# Fitting an antibody Fv to an acidic face of a GYD domain-containing protein

A surface rich in carboxylates is comfortable in water, and a binder that covers it must replace the interactions that water provided. This site on a GYD domain-containing protein posed that problem along a helix, where aspartates and glutamates lay among a few nonpolar side chains and an arginine, with strand residues nearby.

Target sequence: MSTQHTYRVIVRGTFDGLSPESRERLLAEVDAHGLTAMQFTTEGSLAYDRTLKHFSYRLVVVSDAADGEEMAAALAEDRVETALAGLGHGHGPLKSTVTDMDTMKINRRR

Starting antibody Fv: VH: QVQLQESGPGLVKPSQTLSLTCSFSGFSLSEYREAVGWIRQPSGKGLEWLAHILYDGDKNYNPSLKSRLTISKDTSKNQVSLKITSVTAADTAVYFCAHIRLPTYYFRYWGQGTLVTVSS VL: DIQMTQSTSSLSASVGDRVTITCRASQSIGLNLNWYQQKPGKAVKLLIYYANNLFSGVPSRFSGSGSGTDYTLTISSLQQEDFATYFCQQGYSTPFTFGQGTKLEIK

This is the structural model for those sequences.
């Protein structure tokens, strides 16, 4: 059965090869990319701190459930790569954590 | 910036082997998810996928040409090669190589293409 | 093999028009449908991947929709540079196959 699922994806990486211009922009905006950037959006919510070392993006991805979580991760990583390239920020390898919102079980605390 | 460029013989005689090379930059075939594919287009006609080779060396061929195709890579040179044996006039086409990132099979960046004519 | 059918081989349109190009797969391909633009003498360009994802650097007037067997590419306001041939392609299973193309011509 062809069914679309909604996924929440956290894409993590490290900044790499940042130009002085990129560092200046990131530092100028850093206060907007803390706790308030921990929400999931279709465009992706970028979070980082003043060290300019690690970043995370939180994305909502809709994809065919038959393609599995690997596809959702790949789509999210491609969006992050596009977003960072558009902003001019270099980065290292990306890693993703995927949650399927359509099969997620809510575990009560024990 | 991903770039790909095809090179080939231009003209090949029937029954000979056609050898093509794709040289690329901006990614490495040693990296997870990376792959390169070959697509051809006869003049004024549609696109036909021929083969692809993955970062881990796995290969897939179009079954309609499978016995005639050989794809290989040289990761250290950022090159992929395609050979087509026993060519006929039906193999006259523009040949493209293109970049793929798994697990989806979409052709992200393409070379300019190289024309190969099979003629006696 | 999965056959991809673009029912219209040629379309005439004017700058500013909203254009829709359709593609049908002979079986369900989930969302594994991609769109490409080809102009003579130029490299083929990816426009849309996985049904509705806009590729990097592609203008936002391009969009994709559909699922299962039926897919569309939409150009919301046609520009002079959009006159080209458009191909759909399924990436669901080998052999990967393309539609025969829809040539978009100036009216």
């Amino acid at each position: 059965m062809s069914t679309q699922h909604t996924y929440r994806v956290i894409v993590r990486g490290t900044f790499d090869g940042l130009s002085p211009e990129s560092r200046e922009r990131l530092l100028a905006e850093v206060d907007a990319h803390g706790l308030t950037a921990m929400q999931f959006t279709t465009e992706g919510s970028l979070a980082y701190d003043r060290t300019l070392k690690h970043f995370s993006y939180r994305l909502v991805v809709v994809s065919d459930a038959a393609d599995g979580e690997e596809m959702a991760a790949a789509l999210a990583e491609d969006r992050v790569e596009t977003a960072l390239a558009g902003l001019g920020h270099g980065h290292g390898p990306l890693k993703s954590t995927v949650t399927d919102m359509d099969t997620m079980k809510i575990n009560r605390r024990r | 910036q991903v770039q790909l460029q095809e090179s080939g013989p231009g003209l090949v005689k029937p029954s000979q082997t056609l050898s093509l090379t794709c040289s690329f930059s901006g990614f490495s075939l040693s990296e997870y998810r990376e792959a390169v594919g070959w697509i051809r287009q006869p003049s004024g006609k549609g696109l036909e996928w021929l083969a692809h080779i993955l970062y881990d060396g796995d290969k897939n061929y179009n079954p309609s040409l499978k016995s005639r195709l050989t794809i290989s890579k040289d990761t250290s040179k950022n090159q992929v090669s395609l050979k087509i044996t026993s060519v006929t006039a039906a193999d006259t086409a523009v040949y493209f190589c293109a970049h793929i990132r798994l697990p989806t099979y979409y052709f992200r960046y393409w070379g300019q293409g190289t024309l190969v004519t099979v003629s006696s | 093999d999965i056959q991809m059918t673009q029912s219209t081989s040629s379309l005439s349109a004017s700058v500013g028009d909203r254009v829709t190009i359709t593609c049908r797969a002979s079986q369900s391909i989930g969302l594994n449908l991609n769109w490409y633009q080809q102009k003579p003498g130029k490299a083929v360009k990816l426009l849309i991947y996985y049904a509705n994802n806009l590729f990097s650097g592609v203008p936002s007037r391009f969009s994709g929709s559909g699922s299962g067997t039926d897919y569309t590419l939409t150009i919301s306001s046609l520009q002079q540079e959009d006159f080209a041939t458009y191909f759909c392609q399924q990436g669901y299973s080998t052999p990967f196959t393309f539609g025969q193309g829809t040539k978009l011509e100036i009216k």

All structures and outcomes here came from computational models of the complex, and none was measured. Residues are numbered sequentially along each chain, without a standard antibody scheme.

In the starting model, heavy-chain arginines paired with target E77, D78 and E81, while the light chain reached from target Q4, S63 and D64 in the strands across to the helix. Each step was compared with the incumbent, the best design up to that point.

## 1. Light-chain N32E and Y50F

Light-chain N32 in CDR-L1 and Y50 in CDR-L2 both hydrogen-bonded to target D67. Y50 also bonded to the backbone of target D64 and lay against S63, D67, M71 and L75. The variant ranked far worse and was dropped. It could not be placed reliably on the target, plausibly because glutamate faced a like charge and phenylalanine lacked the bonding hydroxyl.

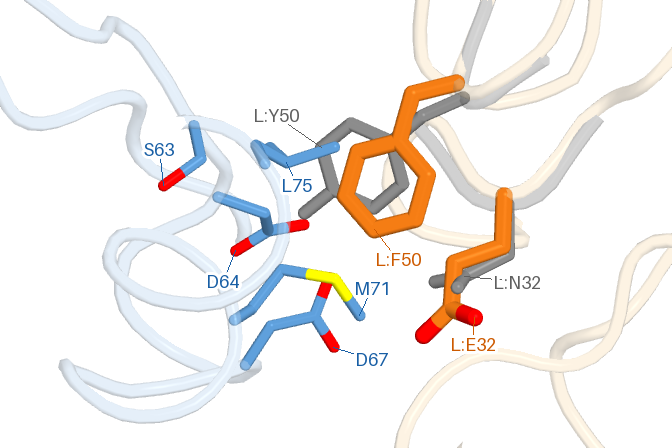
Light-chain Y50F and N32E are overlaid on the earlier pose near target D64, D67 and M71, with old side chains gray, new ones orange and target residues blue. In every panel, a dashed line is a polar contact in that particular model; the text counts only contacts that most of the models share.

## 2. Light-chain G30N

Light-chain G30 in CDR-L1 only grazed target S2 and D64. With asparagine there, predicted affinity was lower, so glycine stayed. The new side chain made fuller contact with both residues, which left the loss unexplained.

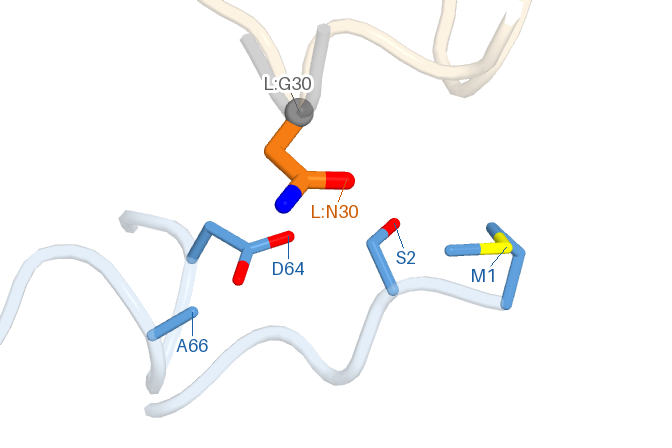
Light-chain G30N is shown beside target S2 and D64.

## 3. Heavy-chain R33V and light-chain L31H

Heavy-chain R33 in CDR-H1 formed a salt bridge with target E77, and light-chain L31 in CDR-L1 rested on target Q4, S63 and D64. The pair of substitutions was predicted to be severely damaging. No dependable binding mode emerged; either the missing charge or the more polar histidine could have been responsible.

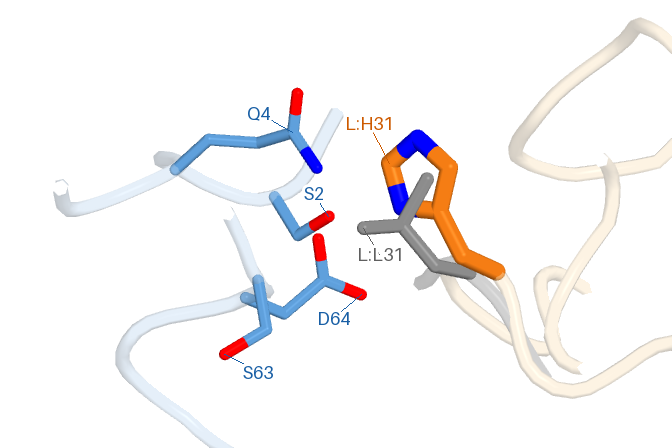
Light-chain L31H appears with target Q4, S63 and D64.

## 4. Heavy-chain Y32A and light-chain Y50S

Heavy-chain Y32 in CDR-H1 had no lasting target contact, whereas light-chain Y50 spanned strand and helix. Shrinking both gave a design that ranked far worse. Its position on the target was uncertain. Serine was probably too short to replace the tyrosine's contacts, although the alanine may also have unsettled its own loop.

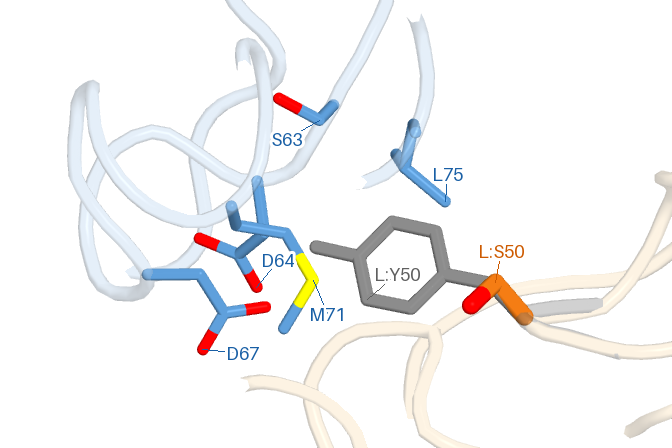
Light-chain Y50S is laid onto the earlier pose among target S63, D64, D67, M71 and L75.

## 5. Heavy-chain Y32F and light-chain N53P

Light-chain N53 in CDR-L2 hydrogen-bonded to target R79, while heavy-chain Y32 had no regular partner. Predicted affinity fell, and the incumbent stood. Neither new residue engaged the target consistently. The lost hydrogen bond was a likely cause, perhaps compounded by proline's restriction of the backbone.

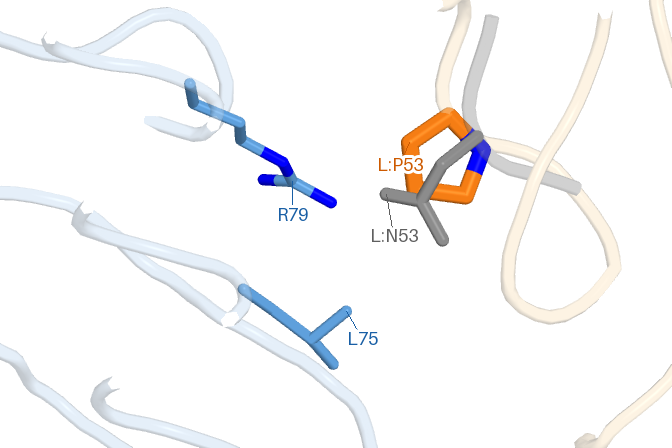
Light-chain N53P is drawn near target L75 and R79.

## 6. Light-chain N32F and Y50R

These substitutions replaced the two light-chain side chains that hydrogen-bonded to target D67. The result ranked far below the incumbent, and its modelled complex was unreliable. Phenylalanine could not supply a hydrogen bond, and arginine, despite its complementary charge, may have fitted poorly where a flat ring had covered target M71 and L75.

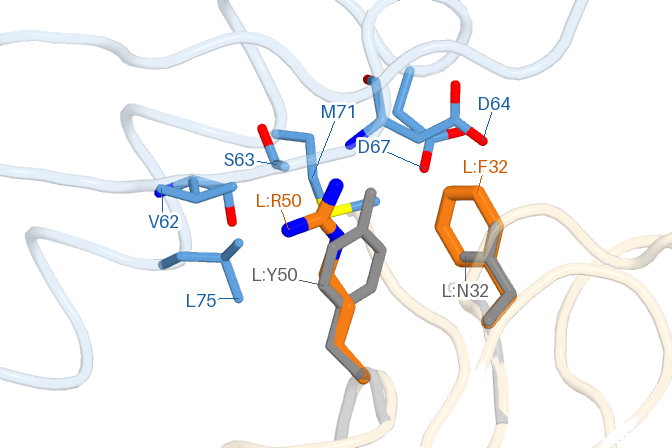
Light-chain Y50R and N32F are superimposed on the earlier pose beside target D64, D67, M71 and L75.

## 7. Light-chain Y49I

Light-chain Y49, a framework residue, leaned on target L75 and D78. Isoleucine was predicted to be tolerated, but offered no gain and was not kept. It only brushed those residues, and heavy-chain R101 in CDR-H3 lost its salt bridge to target D78. These contacts apparently had some slack in this design.

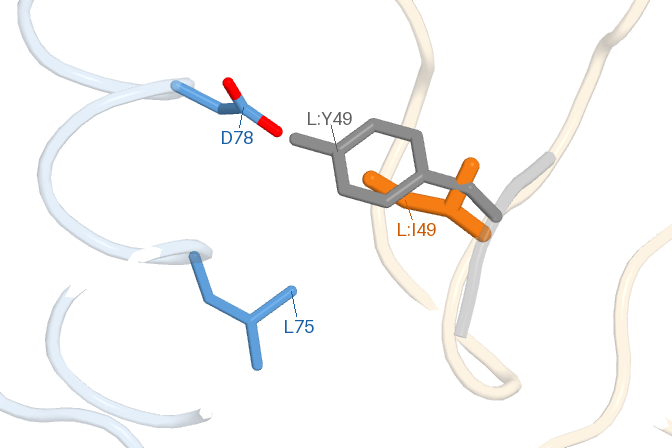
Light-chain Y49I is shown with target L75 and D78.

## 8. Heavy-chain R33K and light-chain L31I

Heavy-chain R33 paired with target E77, and light-chain L31 covered target Q4, S63 and D64. Predicted affinity was much lower with lysine and isoleucine, and no trustworthy pose was found. Since charge and hydrophobicity were preserved, shape probably mattered at one or both positions: lysine lacks arginine's broad guanidinium group, and isoleucine branches closer to the backbone than leucine.

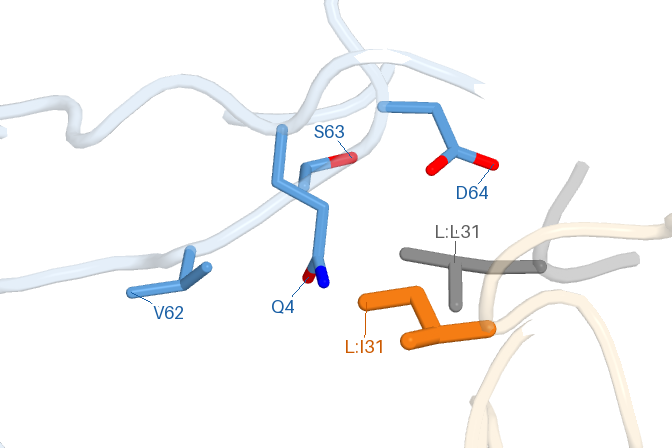
Light-chain L31I appears beside target Q4, V62, S63 and D64.

## 9. Light-chain N32R

Light-chain N32 offered target D67 a neutral hydrogen bond. Arginine ranked better, and this variant became the incumbent. R32 formed a salt bridge with D67, adding charge attraction at an existing polar contact. That apparently outweighed losses elsewhere: heavy-chain P103 left target E70, heavy-chain R108 lost its bridge to target D78, and light-chain Y50 stopped packing against D67.

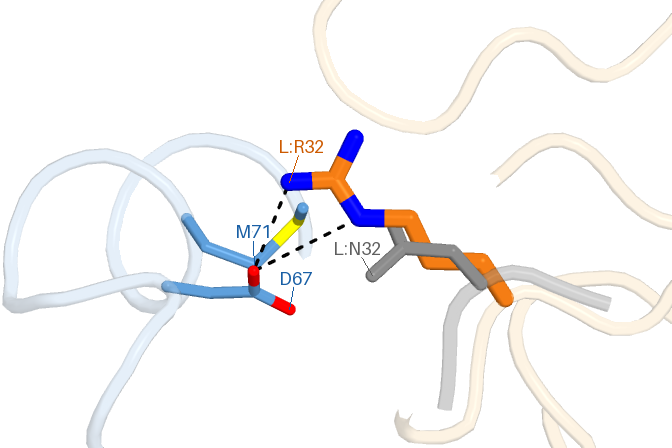
Light-chain N32R is drawn with target D67 and M71.

## 10. Light-chain S56T and G91A

Light-chain S56 in CDR-L2 touched target T82, while G91 in CDR-L3 made no persistent contact. The pair was predicted to be advantageous, and both were carried forward. T56 kept the packing and added a hydrogen bond to T82, a plausible source of the gain. A91 still had no steady partner but may have helped indirectly.

Elsewhere, heavy-chain R33 bridged to target E77 and light-chain Y50 settled against D67 again, while the heavy-chain R108 bridge to E81 and light-chain Y49 packing against D78 were lost.

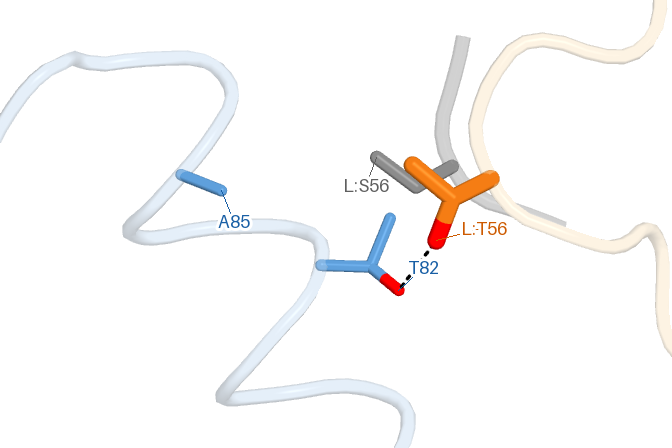
Light-chain S56T is shown near target T82 and A85.

## 11. Light-chain G30I and Y50R

Light-chain G30 skimmed target D64, and Y50 held its hydrogen bonds to target D64 and D67. The variant ranked far worse and was discarded. It had no convincing placement on the target. Losing the tyrosine was a likely cause, though added bulk at position 30 could have contributed.

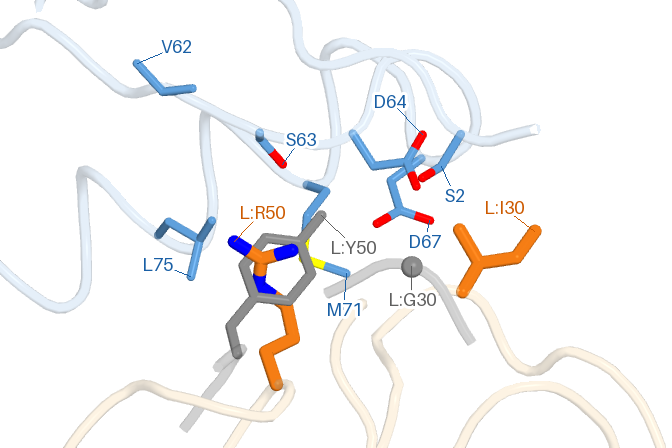
Light-chain Y50R and G30I appear among target S2, D64, D67, M71 and L75.

## 12. Light-chain L31N and N53Y

Light-chain L31 sat against target Q4, S63 and D64, and N53 bonded to target R79. Predicted affinity dropped sharply. Y53 lay against target L75 and R79 and hydrogen-bonded to the V62 backbone, but N31 retained only a glancing contact with Q4. The new contacts seemingly could not repay the loss of leucine's packing and the bond to R79.

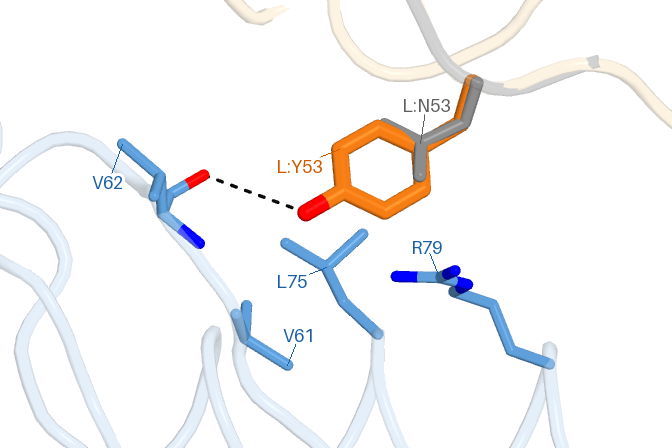
Light-chain N53Y is drawn beside target V62, L75 and R79.

## 13. Heavy-chain P103M and light-chain Y50T

Heavy-chain P103 in CDR-H3 rested on target M71 and A74, and light-chain Y50 linked the target's strand and helix. Together the substitutions were predicted to be highly damaging. M103 added contact with target E70, but T50 touched only L75 and made neither of the tyrosine's hydrogen bonds. Among other shifts, CDR-H3 gained contacts while heavy-chain R33 lost its bridge to E77. The gains probably could not compensate for the dismantled tyrosine network.

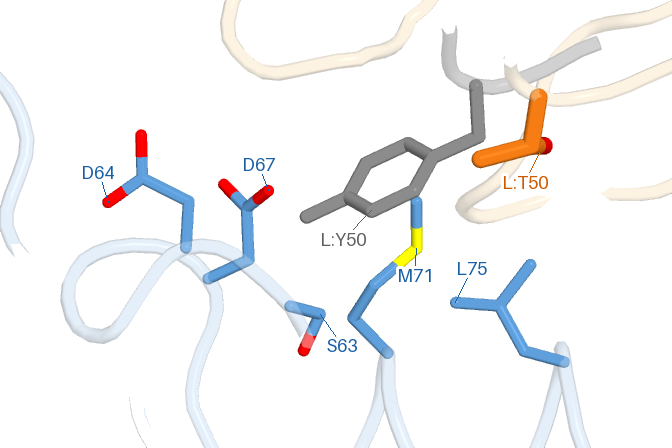
Light-chain Y50T is shown with target S63, D64, D67, M71 and L75.

## 14. Heavy-chain Y106A and light-chain N53D

Heavy-chain Y106 in CDR-H3 hydrogen-bonded to target D78, as light-chain N53 did to target R79. Predicted affinity was higher, and both substitutions entered the incumbent. D53 formed a salt bridge with R79, A106 had no stable contact, and heavy-chain R108 regained its bridge to E81. Aspartate likely helped by adding a complementary charge with little change in shape, but its effect was not separated from the alanine's.

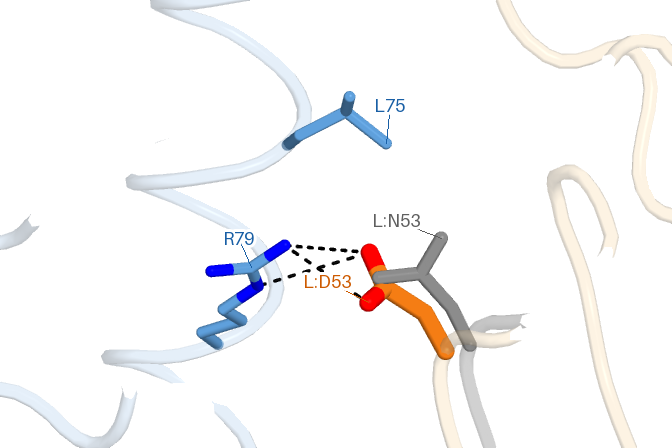
Light-chain N53D appears near target L75 and R79.

## 15. Heavy-chain Y32W and light-chain Y49H

In the incumbent, heavy-chain Y32 now hydrogen-bonded to target E70, and light-chain Y49 lay against target L75. This variant ranked much worse. W32 lost the contact, H49 only grazed L75 and D78, and heavy-chain R108 switched from target E81 to D78. The missing hydrogen bond and thinner cover over L75 may both have counted.

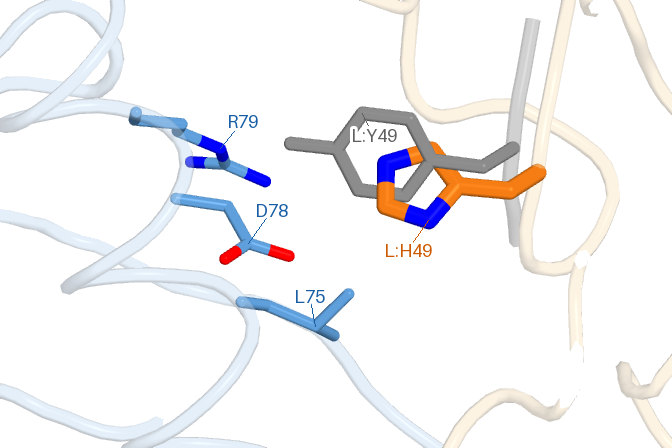
Light-chain Y49H is drawn with target L75, D78 and R79.

## 16. Light-chain R32N and T56S

Light-chain R32 formed a salt bridge with target D67, and T56 bonded to target T82. Restoring the starting residues lowered predicted affinity greatly, so arginine and threonine stayed. N32 made a neutral hydrogen bond and S56 kept only its packing. Heavy-chain T104 and R108 also lost their contacts with target M71 and E81, respectively. The result was consistent with the earlier gains at these positions.

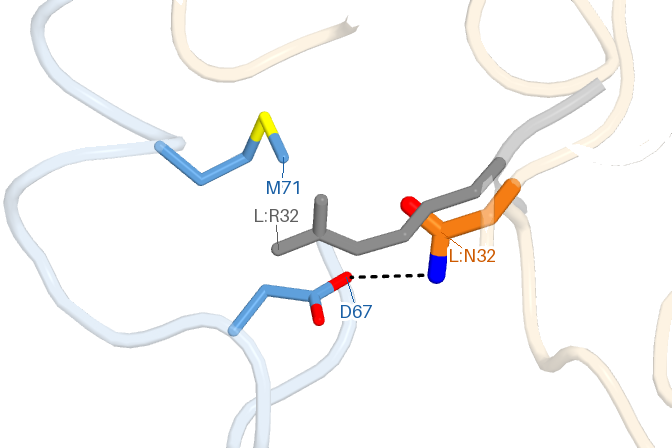
Light-chain R32N is shown beside target D67 and M71.

## 17. Heavy-chain R33N and light-chain Y50E

Heavy-chain R33 by now touched target A74 and paired with both E77 and D78, while light-chain Y50 retained its contacts around target D67. Replacing both was predicted to be very damaging, and the complex could not be modelled with confidence. Removing a positive charge and adding a negative one probably worked against this acidic surface, on top of the loss of the ring.

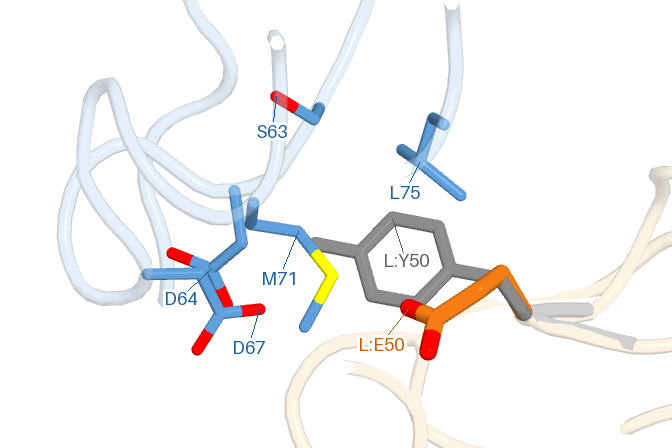
Light-chain Y50E is placed on the earlier pose near target D64, D67, M71 and L75.

## 18. Light-chain Y49R and T56N

Light-chain Y49 covered target L75, and T56 hydrogen-bonded to target T82. The design ranked far worse, leaving the incumbent in place. R49 exchanged the L75 contact for packing and a salt bridge with D78, and heavy-chain R108 moved from E81 to that same aspartate. N56 touched T82 without bonding to it. The added ion pair apparently did not make up for those losses.

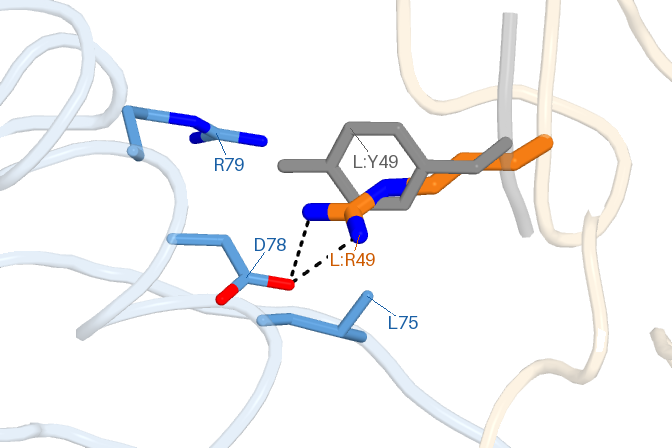
Light-chain Y49R appears with target L75, D78 and R79.

## The resulting design

The best design was the one from step 14, carrying light-chain N32R, N53D, S56T and G91A with heavy-chain Y106A. It ranked far better than the start, and its interface was predicted with confidence.

Final sequence: VH: QVQLQESGPGLVKPSQTLSLTCSFSGFSLSEYREAVGWIRQPSGKGLEWLAHILYDGDKNYNPSLKSRLTISKDTSKNQVSLKITSVTAADTAVYFCAHIRLPTYAFRYWGQGTLVTVSS VL: DIQMTQSTSSLSASVGDRVTITCRASQSIGLRLNWYQQKPGKAVKLLIYYANDLFTGVPSRFSGSGSGTDYTLTISSLQQEDFATYFCQQAYSTPFTFGQGTKLEIK

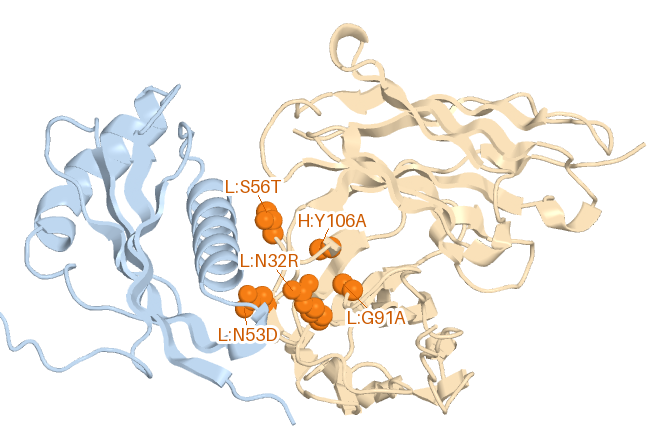
The whole final complex is shown with the target pale blue, the binder pale orange and the side chains that differ from the start as orange spheres.

## What this target wants from a binder

The predictions favored complementary charges where polar contacts already existed: arginine at light-chain 32 for target D67, and aspartate at light-chain 53 for target R79. Only the arginine's benefit was shown in isolation. Heavy-chain R33, R101 and R108 served the acidic run of target E77, D78 and E81.

At the centre, the models favored tyrosine at light-chain 50, with a ring to cover target M71 and L75 and a hydroxyl for the D64 backbone and D67. Every variant that replaced it ranked far worse, although each carried a second substitution. Light-chain L31 and Y49 and heavy-chain P103 and T104 supplied the surrounding packing, with isoleucine tolerated at light-chain 49. Hydroxyl-bearing light-chain T56 and heavy-chain Y32 bonded to target T82 and E70, respectively.

The predictions argued against enlarging light-chain G30, placing acids near target D67, or disturbing heavy-chain R33 and light-chain L31 together, even conservatively. Extra contacts alone did not ensure higher predicted affinity: the favored designs improved polar pairings while keeping the central tyrosine in place.